Q: How does a binder grip a surface that mixes acidic side chains, serines and aromatic rings, when burying polar groups means stripping away their water? That is the problem at this site on Immunity protein 42 from Gammaproteobacteria.

The target: MIFGNPYRFAIWTDYIPQWGESYKNGLFHLIINGNLYPHNIRTSTLSSDLLEITDNDCALISHPQNEDIFSLSTEHAFKELLNLAYPEPSQEDEYPEQTFDYIITSSNISESGGRFFAIADGKSLRIIGGVTERLVEDRSGNGNRWEYINKPFIEDITLSKKEVDIIMADVKKYAEAFLNE

The starting nanobody: EVQLVESGGGLVQPGGSLRLSCAASGFSHSSYAIGWFRQAPGQEREFVALIKSLLGSTDYSDSAKGRFTISRDNAKNTVYLQMNSLKPEDTGVYFCAAGHPSARFGVPEEYAYWGQGTQVTVSS

Structure prediction before any mutation:
Amino acid sequence: MIFGNPYRFAIWTDYIPQWGESYKNGLFHLIINGNLYPHNIRTSTLSSDLLEITDNDCALISHPQNEDIFSLSTEHAFKELLNLAYPEPSQEDEYPEQTFDYIITSSNISESGGRFFAIADGKSLRIIGGVTERLVEDRSGNGNRWEYINKPFIEDITLSKKEVDIIMADVKKYAEAFLNE
Amino acid sequence: EVQLVESGGGLVQPGGSLRLSCAASGFSHSSYAIGWFRQAPGQEREFVALIKSLLGSTDYSDSAKGRFTISRDNAKNTVYLQMNSLKPEDTGVYFCAAGHPSARFGVPEEYAYWGQGTQVTVSS
């Protein structure tokens, strides 16, 4: 089912019982300006992805206020949000403190290289993010590594908090129909 | 303040077992990823196992699959690593680490909180 407007912001999720018996498997994507995140069809563990996206601390639900970041350009806002969540290590601070308040994500999105955030100001919620890394095969044969994408495309859309709350309430109701079995 | 305290390390013979514990406290976020990384002398920290959300996904390194089991006791805020069929190459300091559920498996830089480590030595 698609919840919301796929030409602006929507969540596509479908439980597909035929994809596994041990886990509740199916489809999970954000749709922003008609683009899918993840870009490709892949199996989602819905008991993980839907619990994460409908958690009260998810930024789509908590609506974290930040007028300063909300006012920034697309590039500056995304860079600031990314640095708050996943700051670069340095010689002085190998594991710098992380701020999780603005994060929208699930394991299916993050393990596809996607990073998405929401920021609120007044009655508005700004959703911003994109795919910034890709998983590539390591030449040494020791598995895979993440590689930065040069000049990634960053989505940036503003919705009312009310529009987003309706979408998230419908997603939560859909998830409750089968995750509690 | 987030605190992670590891315990359960020790000396064990090859083929033996250990159970590591990580007592977690001080999270301001209701959802988190928590797991285990290990470091042998002169090596980078490597991913071992991770558990996300309350009933969420687990993941294991290739070397841990089939031998190690990560589990969580929500009442005690404690994560366990049951290590079976231990090998000399499992020797190292085992660190408990925590971050947001969006943190990717096997990317230690995405985990902000670390314990002090517990030594595991597997030798004949």

A: It has to replace that water with suitable partners. All structures and outcomes here are computed, so experiments might show something different. Numbering runs sequentially along each chain, with no antibody scheme, and every swap is in the binder.

Q: Glu110, in the binder's CDR3 loop, forms a salt bridge with target Arg115, rests on Tyr86, lies near Glu133 and has a backbone hydrogen bond to Gln98. Is p.Glu110His an upgrade?

A: No, it is a large predicted downgrade, and the start remains the running best. No reliable binding pose emerges. Histidine is mostly neutral, so it probably cannot replace the acid opposite Arg115.

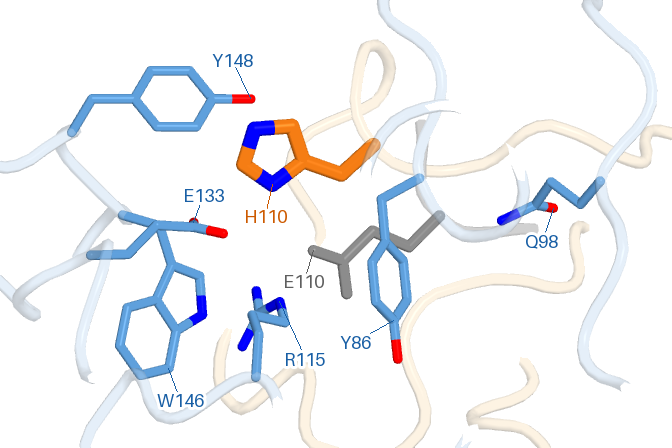
The p.Glu110His swap, with the old side chain gray, the new one orange, and target residues including Tyr86, Gln98 and Arg115 blue. Throughout, dashed lines are the polar contacts of just the one model drawn; only those that persist from model to model count as bonds in the text.

Q: Binder Ala103 only grazes target Tyr86 and Glu111. Will the target be bound less tightly after p.Ala103Pro?

A: Yes, far less tightly, by prediction. This candidate has no convincing placement. Proline may restrict the backbone in a way that distorts the loop.

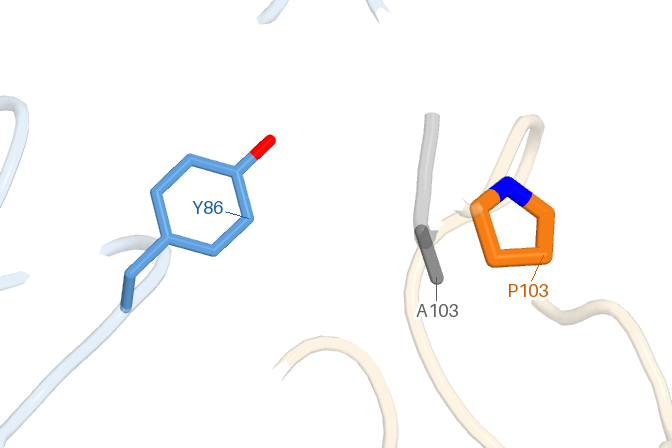
The p.Ala103Pro swap beside target Tyr86.

Q: Binder Arg104 lies against target Ser110, Glu111 and Trp146, close to Arg115, and forms a salt bridge with Glu133. Does p.Arg104Tyr compromise recognition?

A: Yes, modelled recognition is badly compromised. The new contacts are uncertain, but tyrosine has no positive charge to offer Glu133, a likely cause.

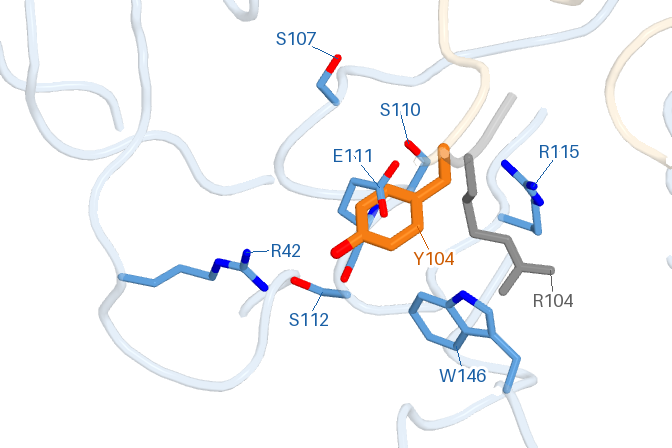
The p.Arg104Tyr swap overlaid on the earlier pose, with target Ser110, Glu111 and Trp146.

Q: Compared with the running best, does p.Arg104Met, at that same position, improve binding?

A: No, predicted binding declines sharply, again without a dependable pose. Methionine is long and flexible but neutral, which suggests that reach alone is insufficient.

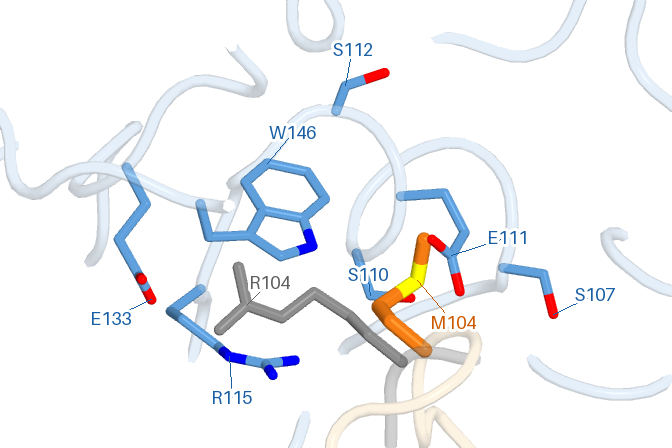
The p.Arg104Met swap overlaid on the earlier pose, with target Glu111, Glu133 and Trp146.

Q: Binder Phe105 leans on target Glu111 and makes a backbone hydrogen bond to it. Can p.Phe105Lys be regarded as beneficial?

A: Yes, it is predicted to be highly beneficial, and this candidate becomes the running best. The backbone bond survives, the ring's contact goes, and binder Pro101 gains a backbone hydrogen bond to target Ser107. Lysine plausibly suits the acidic neighbor better, although no salt bridge appears.

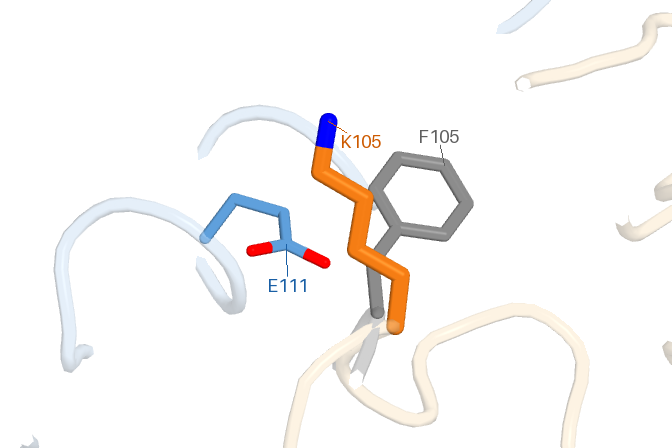
The p.Phe105Lys swap beside target Glu111.

Q: Binder Gly99 just brushes target Phe100, while Lys105 has that bond to target Glu111. Is binding increased, decreased or unchanged by p.Gly99Phe with p.Lys105Arg?

A: Greatly decreased, in the prediction, with no trustworthy pose. A ring in place of glycine could crowd the loop's base, but the two effects cannot be separated.

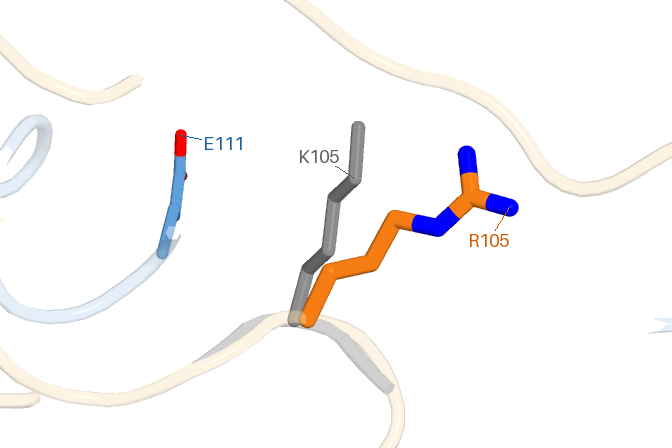
The p.Lys105Arg swap beside target Glu111.

Q: Binder His100 nestles against target Phe100 and Ile103. Is p.His100Phe an upgrade?

A: No, it is a major computed downgrade, and the complex is poorly defined. Although those neighbors are hydrophobic, histidine's smaller ring or polar nitrogens may be needed.

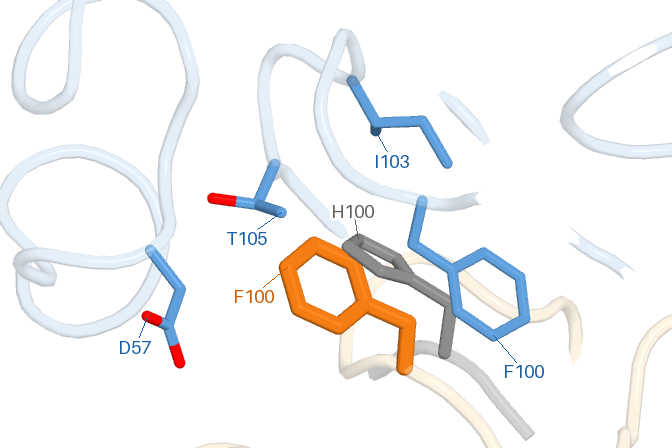
The p.His100Phe swap among target Asp57, Phe100, Ile103 and Thr105.

Q: Binder Ala112 touches target Gln98 and makes a backbone hydrogen bond to it. Will the target be held less tightly after p.Ala112Asn?

A: Yes, the expected grip is much weaker. No clear pose results; perhaps asparagine is too large for such a close approach.

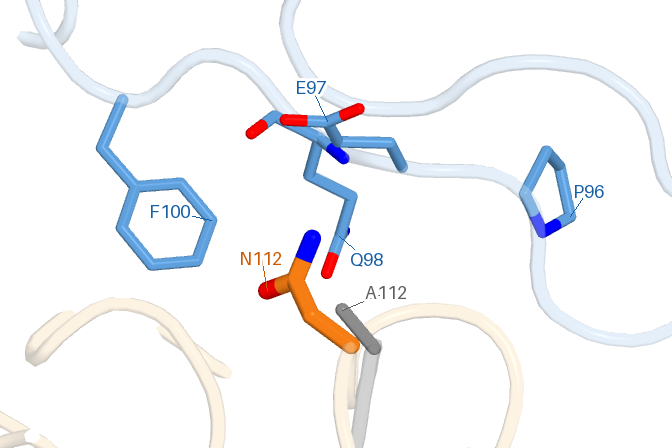
The p.Ala112Asn swap overlaid on the earlier pose, with target Pro96, Glu97, Gln98 and Phe100.

Q: In CDR1, binder His29 rests against target Asp57. Does p.His29Pro compromise recognition?

A: Yes, predicted recognition suffers severely. Proline makes no lasting target contact. Binder Val107 gains contact with target Trp146, while binder Arg45 leaves target Tyr95. Losing the Asp57 contact and constraining the backbone may both contribute.

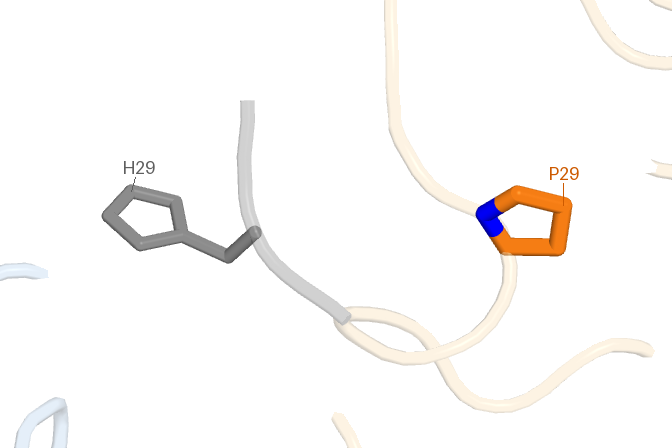
The p.His29Pro swap, with the old binder overlaid on the new pose.

Q: Against the running best, does replacing that same histidine through p.His29Phe improve binding?

A: No, computed binding declines. Phenylalanine also finds no steady partner, though binder Thr58 gains a hydrogen bond to target Tyr23. A nonpolar ring seems a poor substitute beside target Asp57.

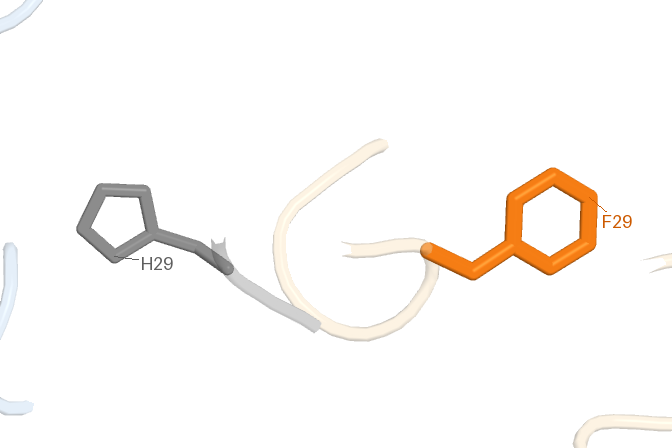
The p.His29Phe swap, with the old binder overlaid on the new pose.

Q: Back at binder His100, which contacts target Phe100 and Ile103, can p.His100Tyr be considered beneficial?

A: No, it is predicted to be very detrimental, leaving no credible pose. Both larger rings fare badly, with or without a hydroxyl, which points to histidine's size or particular polarity.

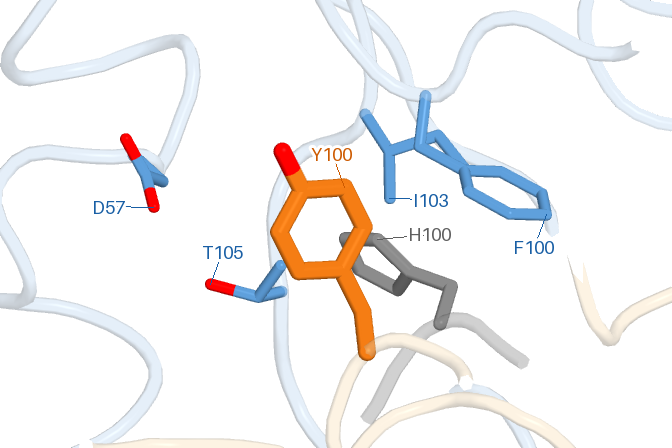
The p.His100Tyr swap among target Asp57, Phe100, Ile103 and Thr105.

Q: In CDR2, binder Ser57 skims target Ser48. How would you classify the effect of p.Ser57Ile on binding?

A: Predicted binding is decreased. Isoleucine makes only glancing contact with target Ser47 and Ser48, so it probably gives up a hydroxyl in polar surroundings for little packing in return.

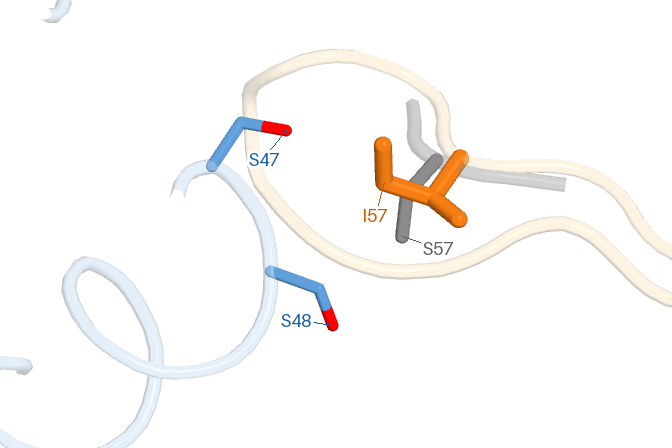
The p.Ser57Ile swap beside target Ser47 and Ser48.

Q: Binder Lys105 bonds to target Glu111, and binder Glu110 engages target Tyr86, Gln98 and Arg115. Is p.Lys105Tyr with p.Glu110Val an upgrade?

A: No, the pair is a steep modelled downgrade with no settled pose. Valine cannot form the Arg115 salt bridge, and tyrosine restores a ring where lysine outperforms phenylalanine. Either or both could be responsible.

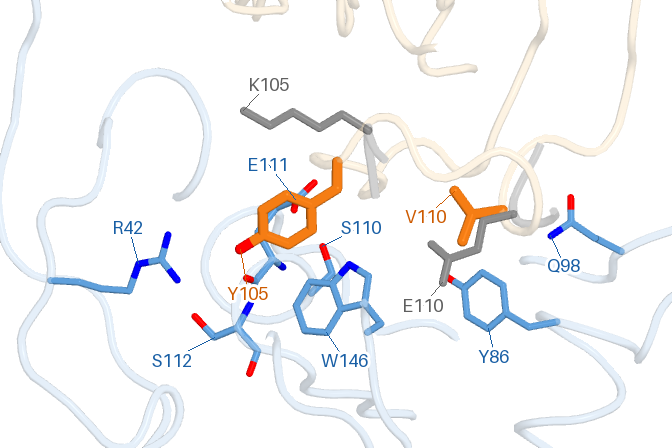
The p.Lys105Tyr and p.Glu110Val swaps overlaid on the earlier pose, with target Tyr86, Gln98 and Glu111.

Q: Binder Glu109 sits against target Pro89. Will the target be bound less tightly after p.Glu109Arg?

A: No, more tightly, as predicted, so the swap joins Lys105 in the running best. Arginine lightly touches target Tyr95, Glu133 and Tyr148. Binder Thr58 gains a hydrogen bond to target Tyr23, and binder Arg45 loses contact with Tyr95. With direct contacts so faint, the benefit may come from reversing a charge near an acidic surface.

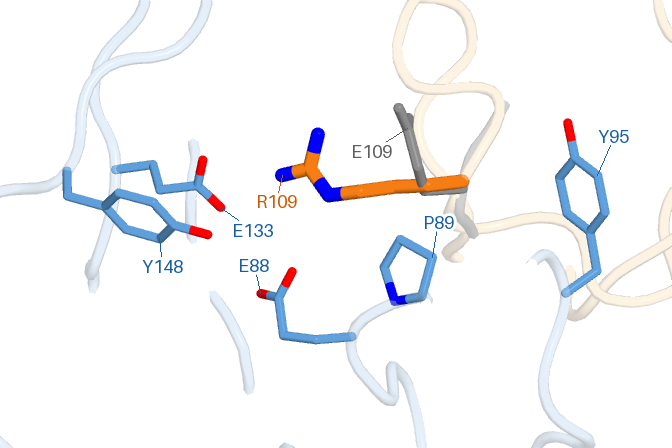
The p.Glu109Arg swap among target Glu88, Pro89, Tyr95, Glu133 and Tyr148.

Q: On this background, does p.Arg104Phe compromise recognition? It replaces the arginine that pairs with target Glu133 and lies along Ser110, Glu111 and Trp146.

A: Yes, computed recognition is heavily compromised. The ring fits against target Gly113, Arg115, Glu133 and Trp146. Binder Arg109 gains a salt bridge to target Glu88 and a hydrogen bond to Tyr148, and binder Leu54 reaches target Glu52. However, binder Pro101 loses target Glu52 and Ser107, and the Thr58 bond goes. Every neutral replacement for Arg104 does poorly, suggesting that its charge matters.

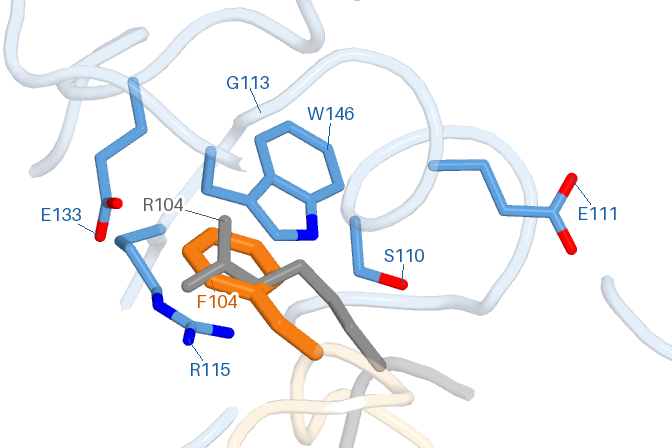
The p.Arg104Phe swap with target Gly113, Arg115, Glu133 and Trp146.

Q: Binder Leu54 presses against target Leu51. Compared with the running best, does p.Leu54Met improve binding?

A: No, predicted binding is on a par, and leucine stays. Methionine keeps the Leu51 contact, so either hydrophobic chain seems adequate. Binder His29 gains a hydrogen bond to target Asp57, while binder Ser102 loses its backbone bond to target Arg115.

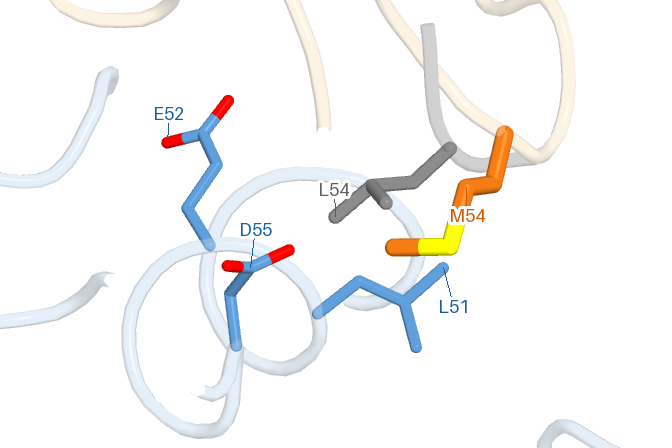
The p.Leu54Met swap beside target Leu51, Glu52 and Asp55.

Q: Binder Leu55 contacts target Ser47 and Leu51; binder Pro101 touches target Glu52 and has its backbone bond to Ser107. Can p.Leu55Ser with p.Pro101Ser be regarded as beneficial?

A: Yes, the pair is predicted to be beneficial, and both enter the running best. Ser55 lies against target Ser47 and Ser48, hydrogen bonding to the latter, while Ser101 keeps proline's contacts. Binder His29 bonds to the backbone of target Asp57, and binder Leu54 and Arg109 meet target Glu52 and Pro89, respectively. Backbone bonds from binder Ser102 to target Arg115 and binder Ala112 to target Gln98 disappear. The new serine pairing may help, but neither swap can be credited alone.

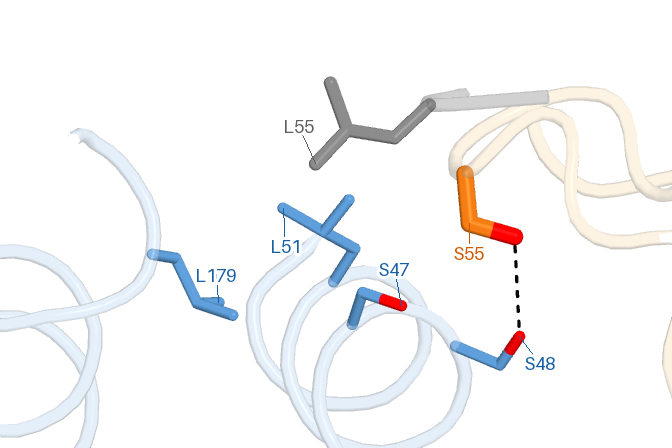
The p.Leu55Ser swap among target Ser47, Ser48, Leu51 and Leu179.

Q: Which candidate is best overall?

A: The one carrying p.Leu55Ser, p.Pro101Ser, p.Phe105Lys and p.Glu109Arg. It is predicted to bind far better than the start, with a confidently modelled interface.

Its sequence: EVQLVESGGGLVQPGGSLRLSCAASGFSHSSYAIGWFRQAPGQEREFVALIKSLSGSTDYSDSAKGRFTISRDNAKNTVYLQMNSLKPEDTGVYFCAAGHSSARKGVPREYAYWGQGTQVTVSS

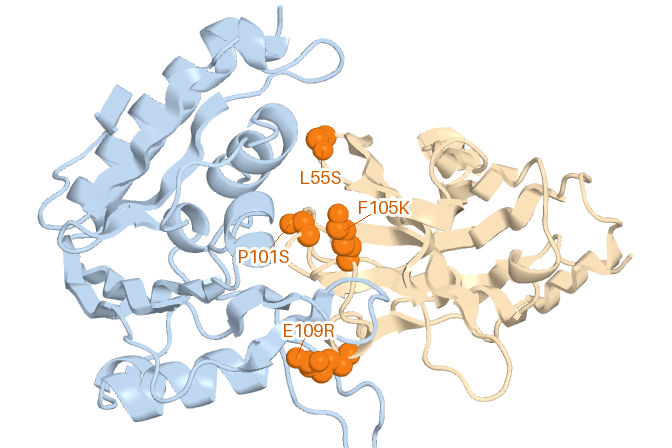
The whole final complex, with the target pale blue, the binder pale orange, and side chains that differ from the start as orange spheres.

Q: What does this target want from a binder?

A: The predictions favor a CDR3 with well-placed charges: Arg104 and Arg109 both pair with target Glu133 in the final model, Glu110 meets target Arg115, and Lys105 sits by target Glu111. They also favor histidine at binder position 100, against target Phe100 and Ile103, and alanine at 103 and 112.

In CDR1, polar His29 and Ser30 engage target Asp57. In CDR2, Lys52 bonds to target Ser107, serines at 55 and 57 bond to target Ser48, and either leucine or methionine at 54 covers target Leu51.

The predictions disfavor removing the charge at binder position 104 or 110, larger rings at 29 or 100, proline at 29 or 103, isoleucine at 57 and asparagine at 112. On the whole, they favor matching charges and hydrogen bonds over adding hydrophobic bulk.